The target is a bacterial hemerythrin-like domain-containing protein. Its binding site is a helical surface where nonpolar side chains lie beside acidic ones, and the starting design, a 91-residue minibinder, meets it with helices 2 and 4.

Target sequence: MPAMNSDIKFTINAAFFQEIKEDHQHINELRDKLGALMAEPAALGNHCRRFKRLLAEFRDQLAFHFTLEEAYGYFEDALEGTPWLHGRAGQLRSEHEALYLQLSAIAEKAQDISIDDSSLLEEIAAQYSSFCAAFHSHEKAEMKLILEAMNQDFGEGE

Starting binder sequence: SSAAGAVLRGLQRELREQAEEIEATDLSEEEKMERKIRNVLRAAAKLVLRAGVGATEEQEELLRFVEEQYGPDVAEAAREVIDIYKRPKSA

Backbone model:
């Protein structure tokens, strides 16, 4: 049997990375499906059960995604050479709880809707749009952080 | 114990069934182990999400099950996933 302890730690890291990659794919699929429902508010009332299910799935997938990112070390390898970025990384990491709670509150409110409750549906649609903007901003800031960490030439130029 | 225990037993059954399905594939032994570990990480998160952070006994029982099946390093990875949910909240 090969050296199981050293191989197993590599395999654990690969498992984290692969699950995080698949989480991004699943989240994008859920966003697309929810976006299609939100594009036609009248159709949303007709598909209320599917909407509720997709929101709950998104909430759970987001929690799992953030948990894996944080357990995997939340970009620590990418930031090893850029300690001045660690404060920003910590701030972005701290946003995970708020984003999860925001989506969770929307999903919980959605459980109360009925087919004929257009006022509640409009309120939930607005809250979901606000969440999507916040989540998109978070994703952009994460990408910017990683790109800045990889562009070390400025840090060594002087 | 009844609701959290039922979640735990369901997850243990899922892990056993998934491991059997993985073993039946033609994947390499490394790929088989990676997939099993992925399922363990997912089960750890599901336990906390479905049974709650307060289901401490069930969490330790899952971790013991994982340690017996996959060793202490995999169990520690699963514990890291569970522990994320137990961190003090920031304002």
């Amino acid at each position: 049997m090969p050296a199981m302890n050293s191989d197993i730690k590599f395999t654990i890291n690969a498992a984290f990375f692969q699950e995080i990659k698949e989480d991004h794919q699943h989240i994008n699929e859920l966003r697309d499906k929810l976006g299609a429902l939100m594009a036609e508010p009248a159709a949303l009332g007709n598909h209320c059960r599917r909407f509720k299910r997709l929101l709950a799935e998104f909430r759970d997938q987001l929690a799992f995604h953030f948990t894996l990112e944080e357990a995997y070390g939340y970009f620590e390898d990418a930031l090893e050479g850029t300690p001045w970025l660690h404060g920003r990384a910590g701030q972005l990491r701290s946003e995970h709880e708020a984003l999860y709670l925001q989506l969770s509150a929307i999903a919980e409110k959605a459980q109360d809707i009925s087919i004929d409750d257009s006022s509640l549906l409009e309120e939930i649609a607005a809250q979901y749009s606000s969440f999507c903007a916040a989540f998109h901003s978070h994703e952009k800031a994460e990408m910017k952080l990683i790109l800045e960490a990889m562009n070390q030439d400025f840090g060594e130029g002087e | 114990s009844s609701a959290a225990g039922a979640v735990l037993r369901g997850l243990q059954r899922e892990l056993r069934e998934q491991a059997e399905e993985i073993e039946a594939t033609d994947l390499s032994e490394e790929e088989k182990m990676e997939r099993k570990i992925r399922n363990v990480l997912r089960a750890a998160a599901k336990l906390v999400l479905r049974a709650g952070v307060g289901a401490t006994e069930e969490q330790e029982e899952l971790l013991r099950f994982v340690e017996e099946q996959y060793g202490p390093d995999v169990a520690e990875a699963a514990r890291e996933v569970i522990d994320i949910y137990k961190r003090p909240k920031s304002a």

Every structure and outcome here reflects a computer prediction of the interface, not a laboratory measurement. Each step makes one or more replacements in the binder and is compared with the reference, the best design up to that point.

Step 1 changes valine 74 to methionine, and the interface is predicted to become much weaker. In helix 4, Val74 rests against the target's Ile8 and Ile12, whereas the variant cannot be placed reliably on the target. A longer side chain probably overfills a space suited to compact valine. The starting design remains the reference.

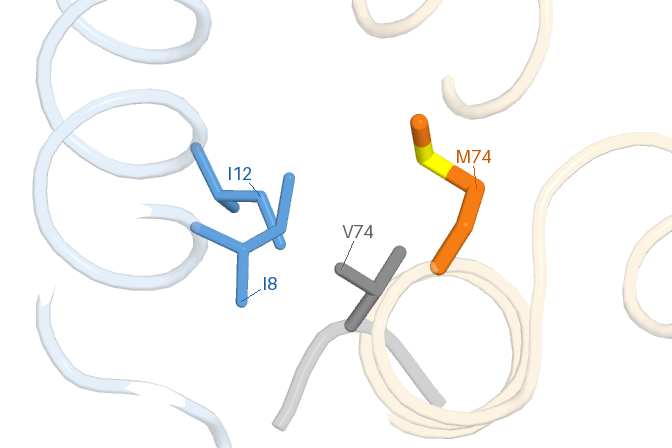
Valine 74 to methionine near target Ile8 and Ile12, with the old side chain gray, the new one orange and target residues blue. In every panel, a dashed line is a polar contact in that particular model; a bond that most other predictions lack is treated as absent in the text.

Step 2 changes serine 28 to proline and leucine 41 to phenylalanine, and predicted binding is better. Position 28, in a loop, makes no consistent target contact either way. In helix 2, Phe41 keeps leucine's contacts with target Ala15 and Phe16 and also reaches Leu68. Elsewhere, binder Glu80 gains contact with target Ala71, while binder Tyr85 loses its hydrogen bond to target Thr67. The ring plausibly fills the nonpolar patch more completely, although neither replacement is tested alone. Both enter the reference.

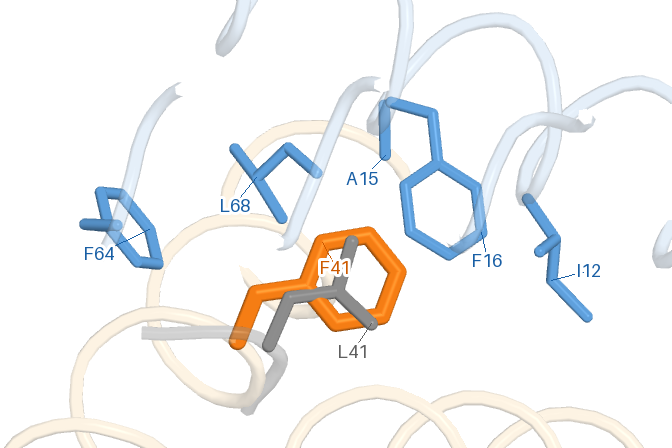
Leucine 41 to phenylalanine among target Ile12, Ala15, Phe16, Phe64 and Leu68.

Step 3 changes phenylalanine 41 to valine, and the variant shows greatly reduced predicted binding. Valine retains target Phe16 but loses Ala15 and Leu68, and binder Ile84 loses target Thr67. The side chain appears too short to span the patch, so Phe41 stays.

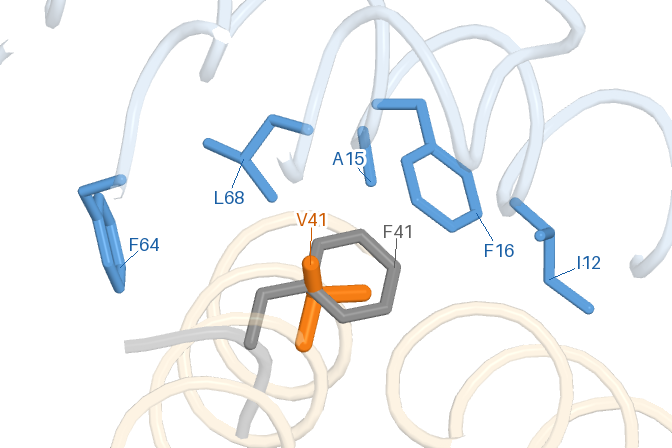
Phenylalanine 41 to valine near target Ala15, Phe16 and Leu68.

Step 4 changes isoleucine 37 to tryptophan, which on this prediction would make binding much weaker. Ile37, in helix 2, fits against the target's Thr11, Ile12 and Ala15, while the variant has no well-defined binding arrangement. The bulky indole likely cannot fit so close to the target helix. Ile37 is retained.

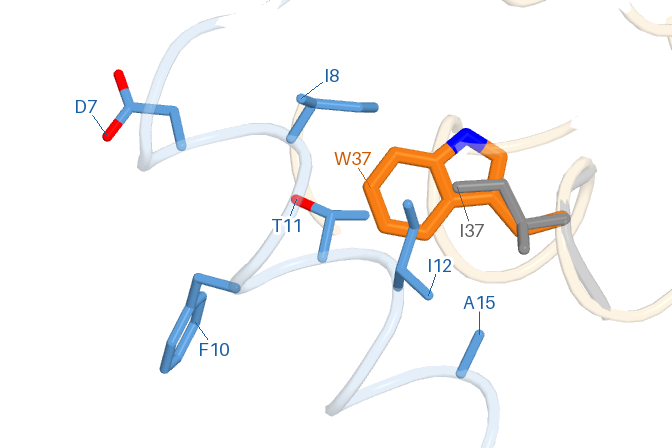
Isoleucine 37 to tryptophan near target Thr11, Ile12 and Ala15, with the designs superimposed.

Step 5 changes arginine 38 to histidine and phenylalanine 41 to leucine, and the modelled interface becomes much weaker. Arg38, in helix 2, lies along target Ala15, Gln18 and Glu19 and forms salt bridges with Glu19 and Glu22. Histidine is shorter and mostly uncharged, and leucine did not reach target Leu68 in the starting design. The variant's placement is uncertain, and the two effects cannot be separated. Neither replacement is kept.

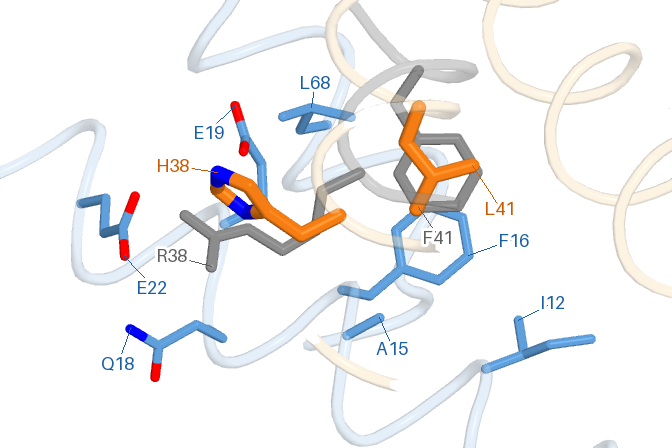
Arginine 38 to histidine and phenylalanine 41 to leucine near target Phe16, Glu19, Glu22 and Leu68.

Step 6 changes isoleucine 84 to glutamine, and computed binding is worse. Ile84, in helix 4, contacts the target's Thr67, Glu70 and Ala71, and glutamine gives up Thr67. A new salt bridge from binder Lys89 to target Glu70 apparently does not make up for the lost nonpolar packing. Ile84 stays.

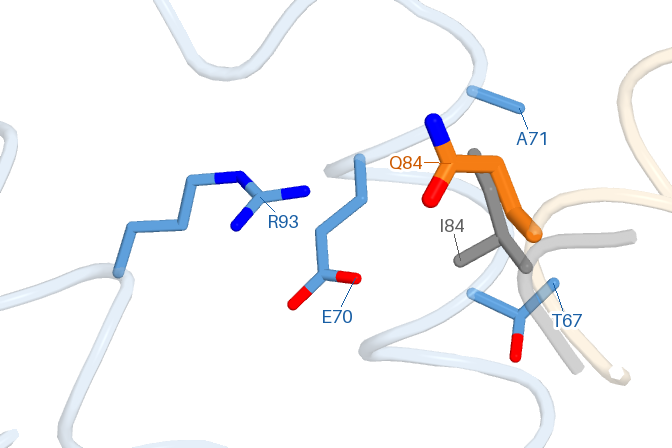
Isoleucine 84 to glutamine beside target Thr67, Glu70 and Ala71.

Step 7 changes alanine 45 to valine, and the variant shows essentially unchanged predicted binding. From helix 2, valine keeps alanine's contact with target Phe64 and adds Thr67. Binder Tyr85 regains its hydrogen bond to that threonine, but binder Glu80 loses target Ala71. These shifts may offset each other, and the reference keeps Ala45.

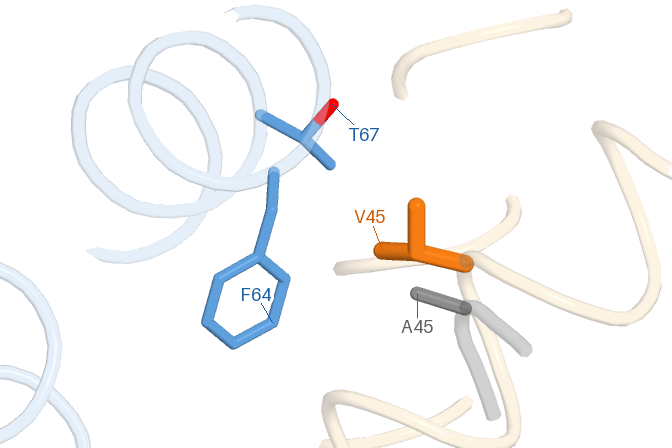
Alanine 45 to valine beside target Phe64 and Thr67.

Step 8 changes arginine 42 to glutamine, which is expected to make binding much weaker. Arg42, in helix 2, pairs its charge with target Glu19 and leans on Phe64. Glutamine offers only a hydrogen bond to Glu19, suggesting that a shorter, neutral side chain cannot serve both the acidic and aromatic neighbors. The replacement is discarded.

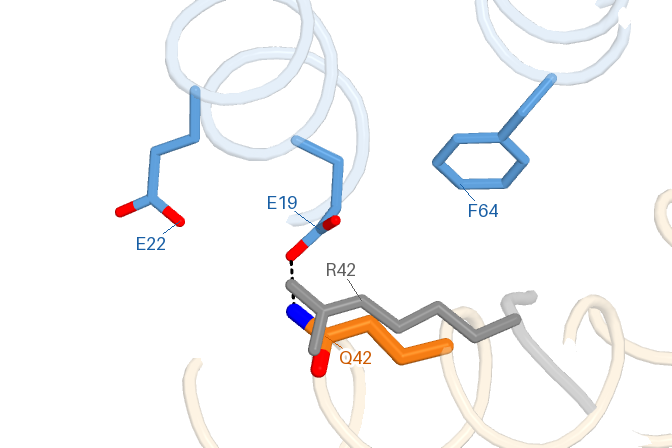
Arginine 42 to glutamine near target Glu19, Glu22 and Phe64.

Step 9 changes phenylalanine 41 to methionine, and the predicted interface becomes much weaker. The ring's packing on target Ala15, Phe16 and Leu68 gives way to a complex with no dependable geometry. Together with the valine and leucine variants, this suggests that the patch favors a broad, rigid ring over an aliphatic chain. Phe41 remains.

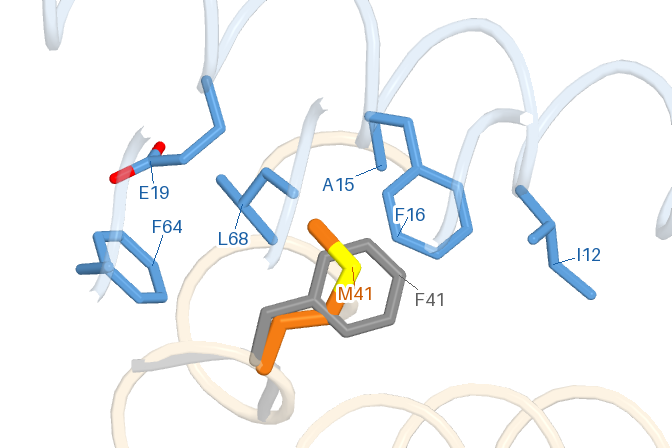
Phenylalanine 41 to methionine near target Ala15, Phe16 and Leu68, with the designs superimposed.

Step 10 changes arginine 42 to leucine, and modelled binding is much worse. The salt bridge to target Glu19 disappears, and the binder settles differently, with leucine against target Asp60, Ala63 and Phe64. Polar glutamine and nonpolar leucine both fall short, so the positive charge probably helps hold the binder in position. Arg42 stays.

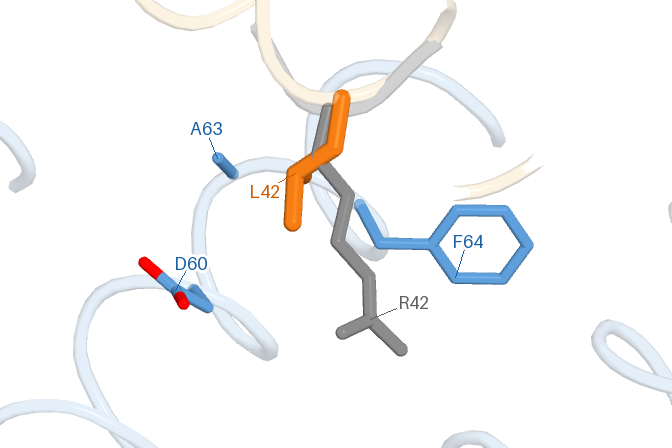
Arginine 42 to leucine near target Asp60, Ala63 and Phe64, with the designs superimposed.

Step 11 changes arginine 38 to lysine, and the variant shows sharply reduced predicted binding. Although lysine keeps the positive charge, the binder no longer has a clear position on the target. Arginine's longer reach and broad guanidinium group may be needed to engage target Glu19 and Glu22 together. Arg38 is retained.

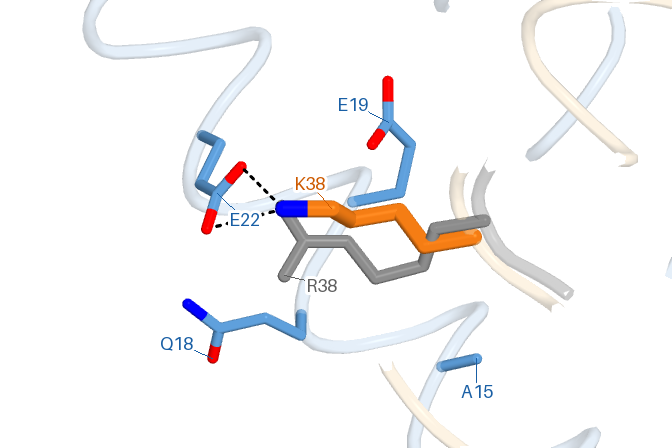
Arginine 38 to lysine near target Ala15, Gln18, Glu19 and Glu22.

Step 12 changes arginine 38 to lysine and tyrosine 85 to aspartate, which on this prediction would make binding much weaker. Tyr85, in helix 4, covers the target's Ala63, Phe64 and Thr67, a largely nonpolar surface that seems ill suited to aspartate. The placement is again unreliable, but lysine alone already has that effect, so the contribution of aspartate is unknown. The reference is unchanged.

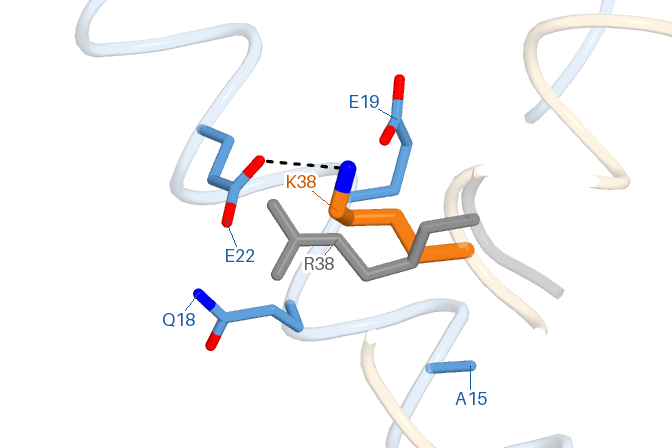
Arginine 38 to lysine, from the paired replacement, beside target Gln18, Glu19 and Glu22.

Step 13 changes isoleucine 37 to glutamate and alanine 45 to methionine, and the computed interface becomes much weaker. The binder shifts: Glu37 only grazes target Thr11, losing Ile12 and Ala15, while Met45 leaves target Phe64 for Ala15, Phe16 and Glu19. Charge on a nonpolar patch, extra bulk at position 45, or both could be responsible. Neither replacement is carried forward.

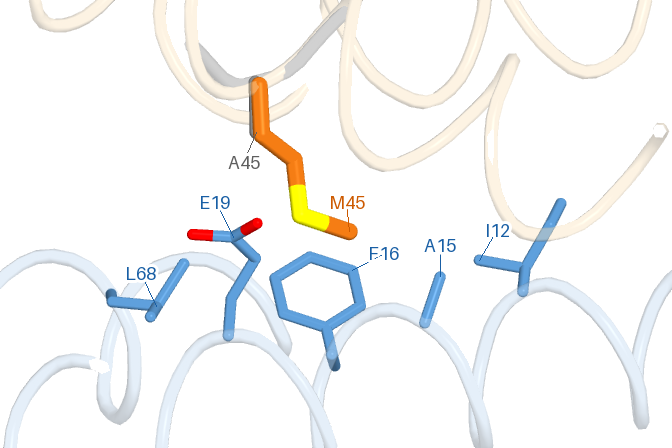
Alanine 45 to methionine near target Ala15, Phe16 and Glu19, with the designs superimposed.

Step 14 changes alanine 77 to isoleucine, and predicted binding is much worse. Ala77, in helix 4, sits against target Phe16, whereas isoleucine touches Ile12 instead. Binder residues Arg38, Asp73 and Val81 also lose contact with target Gln18, Lys9 and Phe16, respectively. The larger side chain seems to wedge the surfaces apart, and Ala77 stays.

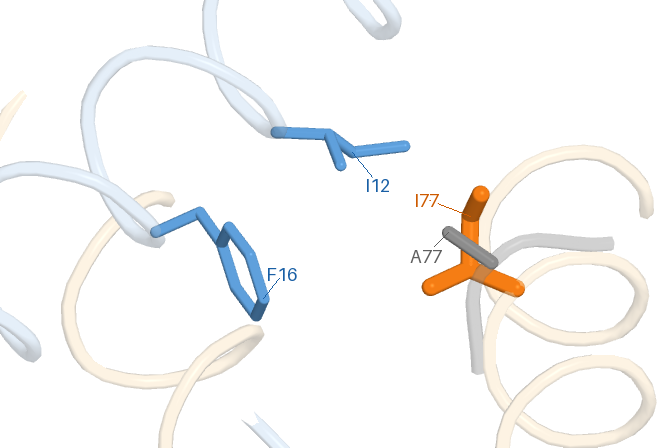
Alanine 77 to isoleucine beside target Ile12 and Phe16.

Step 15 changes aspartate 73 to arginine, and the variant shows improved predicted binding. In helix 4, Asp73 touches target Lys9, while arginine lies against both Ile8 and Lys9. This brings positive charges together, so charge pairing does not explain the gain, though packing of the long side chain on Ile8 may. Arg73 joins the reference.

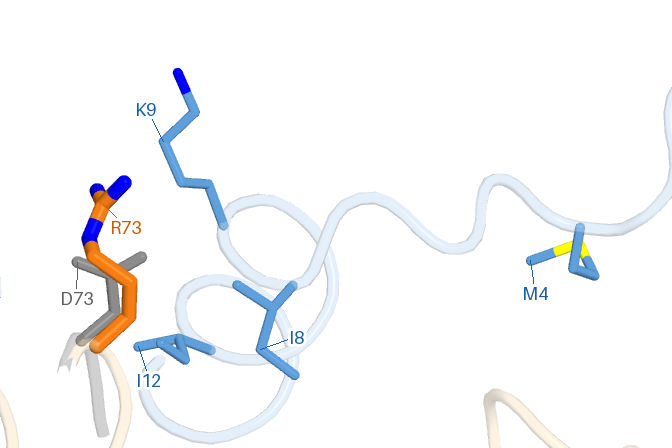
Aspartate 73 to arginine near target Met4, Ile8, Lys9 and Ile12.

Step 16 changes proline 88 to phenylalanine, which is expected to make binding stronger. Pro88, at the end of helix 4, has no lasting target contact, but phenylalanine nestles among the target's Ala63, Phe66, Glu70, His96 and Tyr100. Binder Ala91 also reaches target Leu101. The like-charge approach of binder Arg73 to target Lys9 disappears, while another arises between binder Lys89 and target Arg59. Filling a vacant, partly aromatic pocket likely accounts for the gain. Phe88 is carried forward.

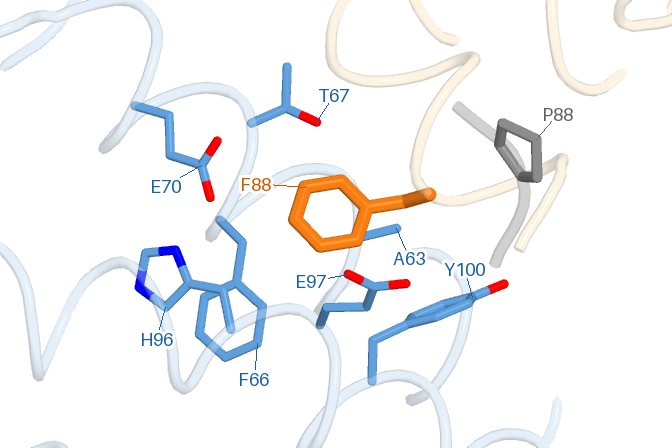
Proline 88 to phenylalanine among target Ala63, Phe66, Glu70, His96 and Tyr100, with the designs superimposed.

Step 17 changes phenylalanine 88 to tyrosine, and the predicted interface becomes neither appreciably stronger nor weaker. Tyrosine keeps the same packing and adds a hydrogen bond to target Glu70. However, binder Ala91 loses target Leu101, and binder Arg73 again approaches target Lys9. The ring appears to matter more than the hydroxyl, and Phe88 stays.

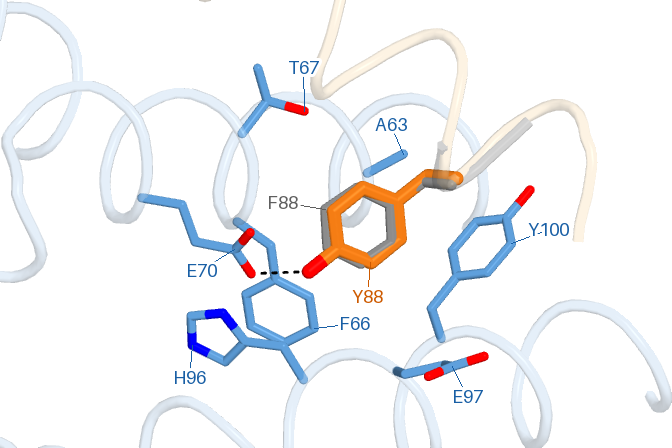
Phenylalanine 88 to tyrosine among target Phe66, Glu70, His96 and Tyr100.

The best design is that of step 16, combining serine 28 to proline, leucine 41 to phenylalanine, aspartate 73 to arginine and proline 88 to phenylalanine. Its interface is modelled with confidence, and its predicted binding is far better than that of the starting design.

Final binder sequence: SSAAGAVLRGLQRELREQAEEIEATDLPEEEKMERKIRNVFRAAAKLVLRAGVGATEEQEELLRFVEEQYGPRVAEAAREVIDIYKRFKSA

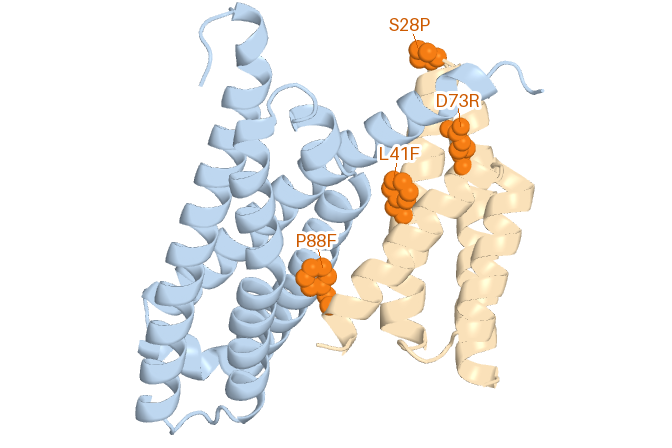
The final complex, with the target pale blue, the binder pale orange and side chains that differ from the start as orange spheres.

Against this target, the predictions favor aromatic rings at two binder positions: phenylalanine at 41, over target Ala15, Phe16 and Leu68, and phenylalanine or tyrosine at 88, in the pocket by target Phe66, His96 and Tyr100. They favor arginine at binder positions 38 and 42, facing target Glu19 and Glu22, and at 73, along target Ile8. The remaining packing calls for nonpolar side chains of matched size, namely the binder's Ile37, Val74, Ala77 and Ile84, with alanine or valine at 45.

The predictions disfavor added bulk at binder positions 37, 74 and 77, aliphatic side chains at 41, glutamine at 84, loss of charge at 42, and even lysine at 38. An extra hydrogen bond or salt bridge does not by itself ensure better predicted binding, and seems to matter less than preserving the close fit around it.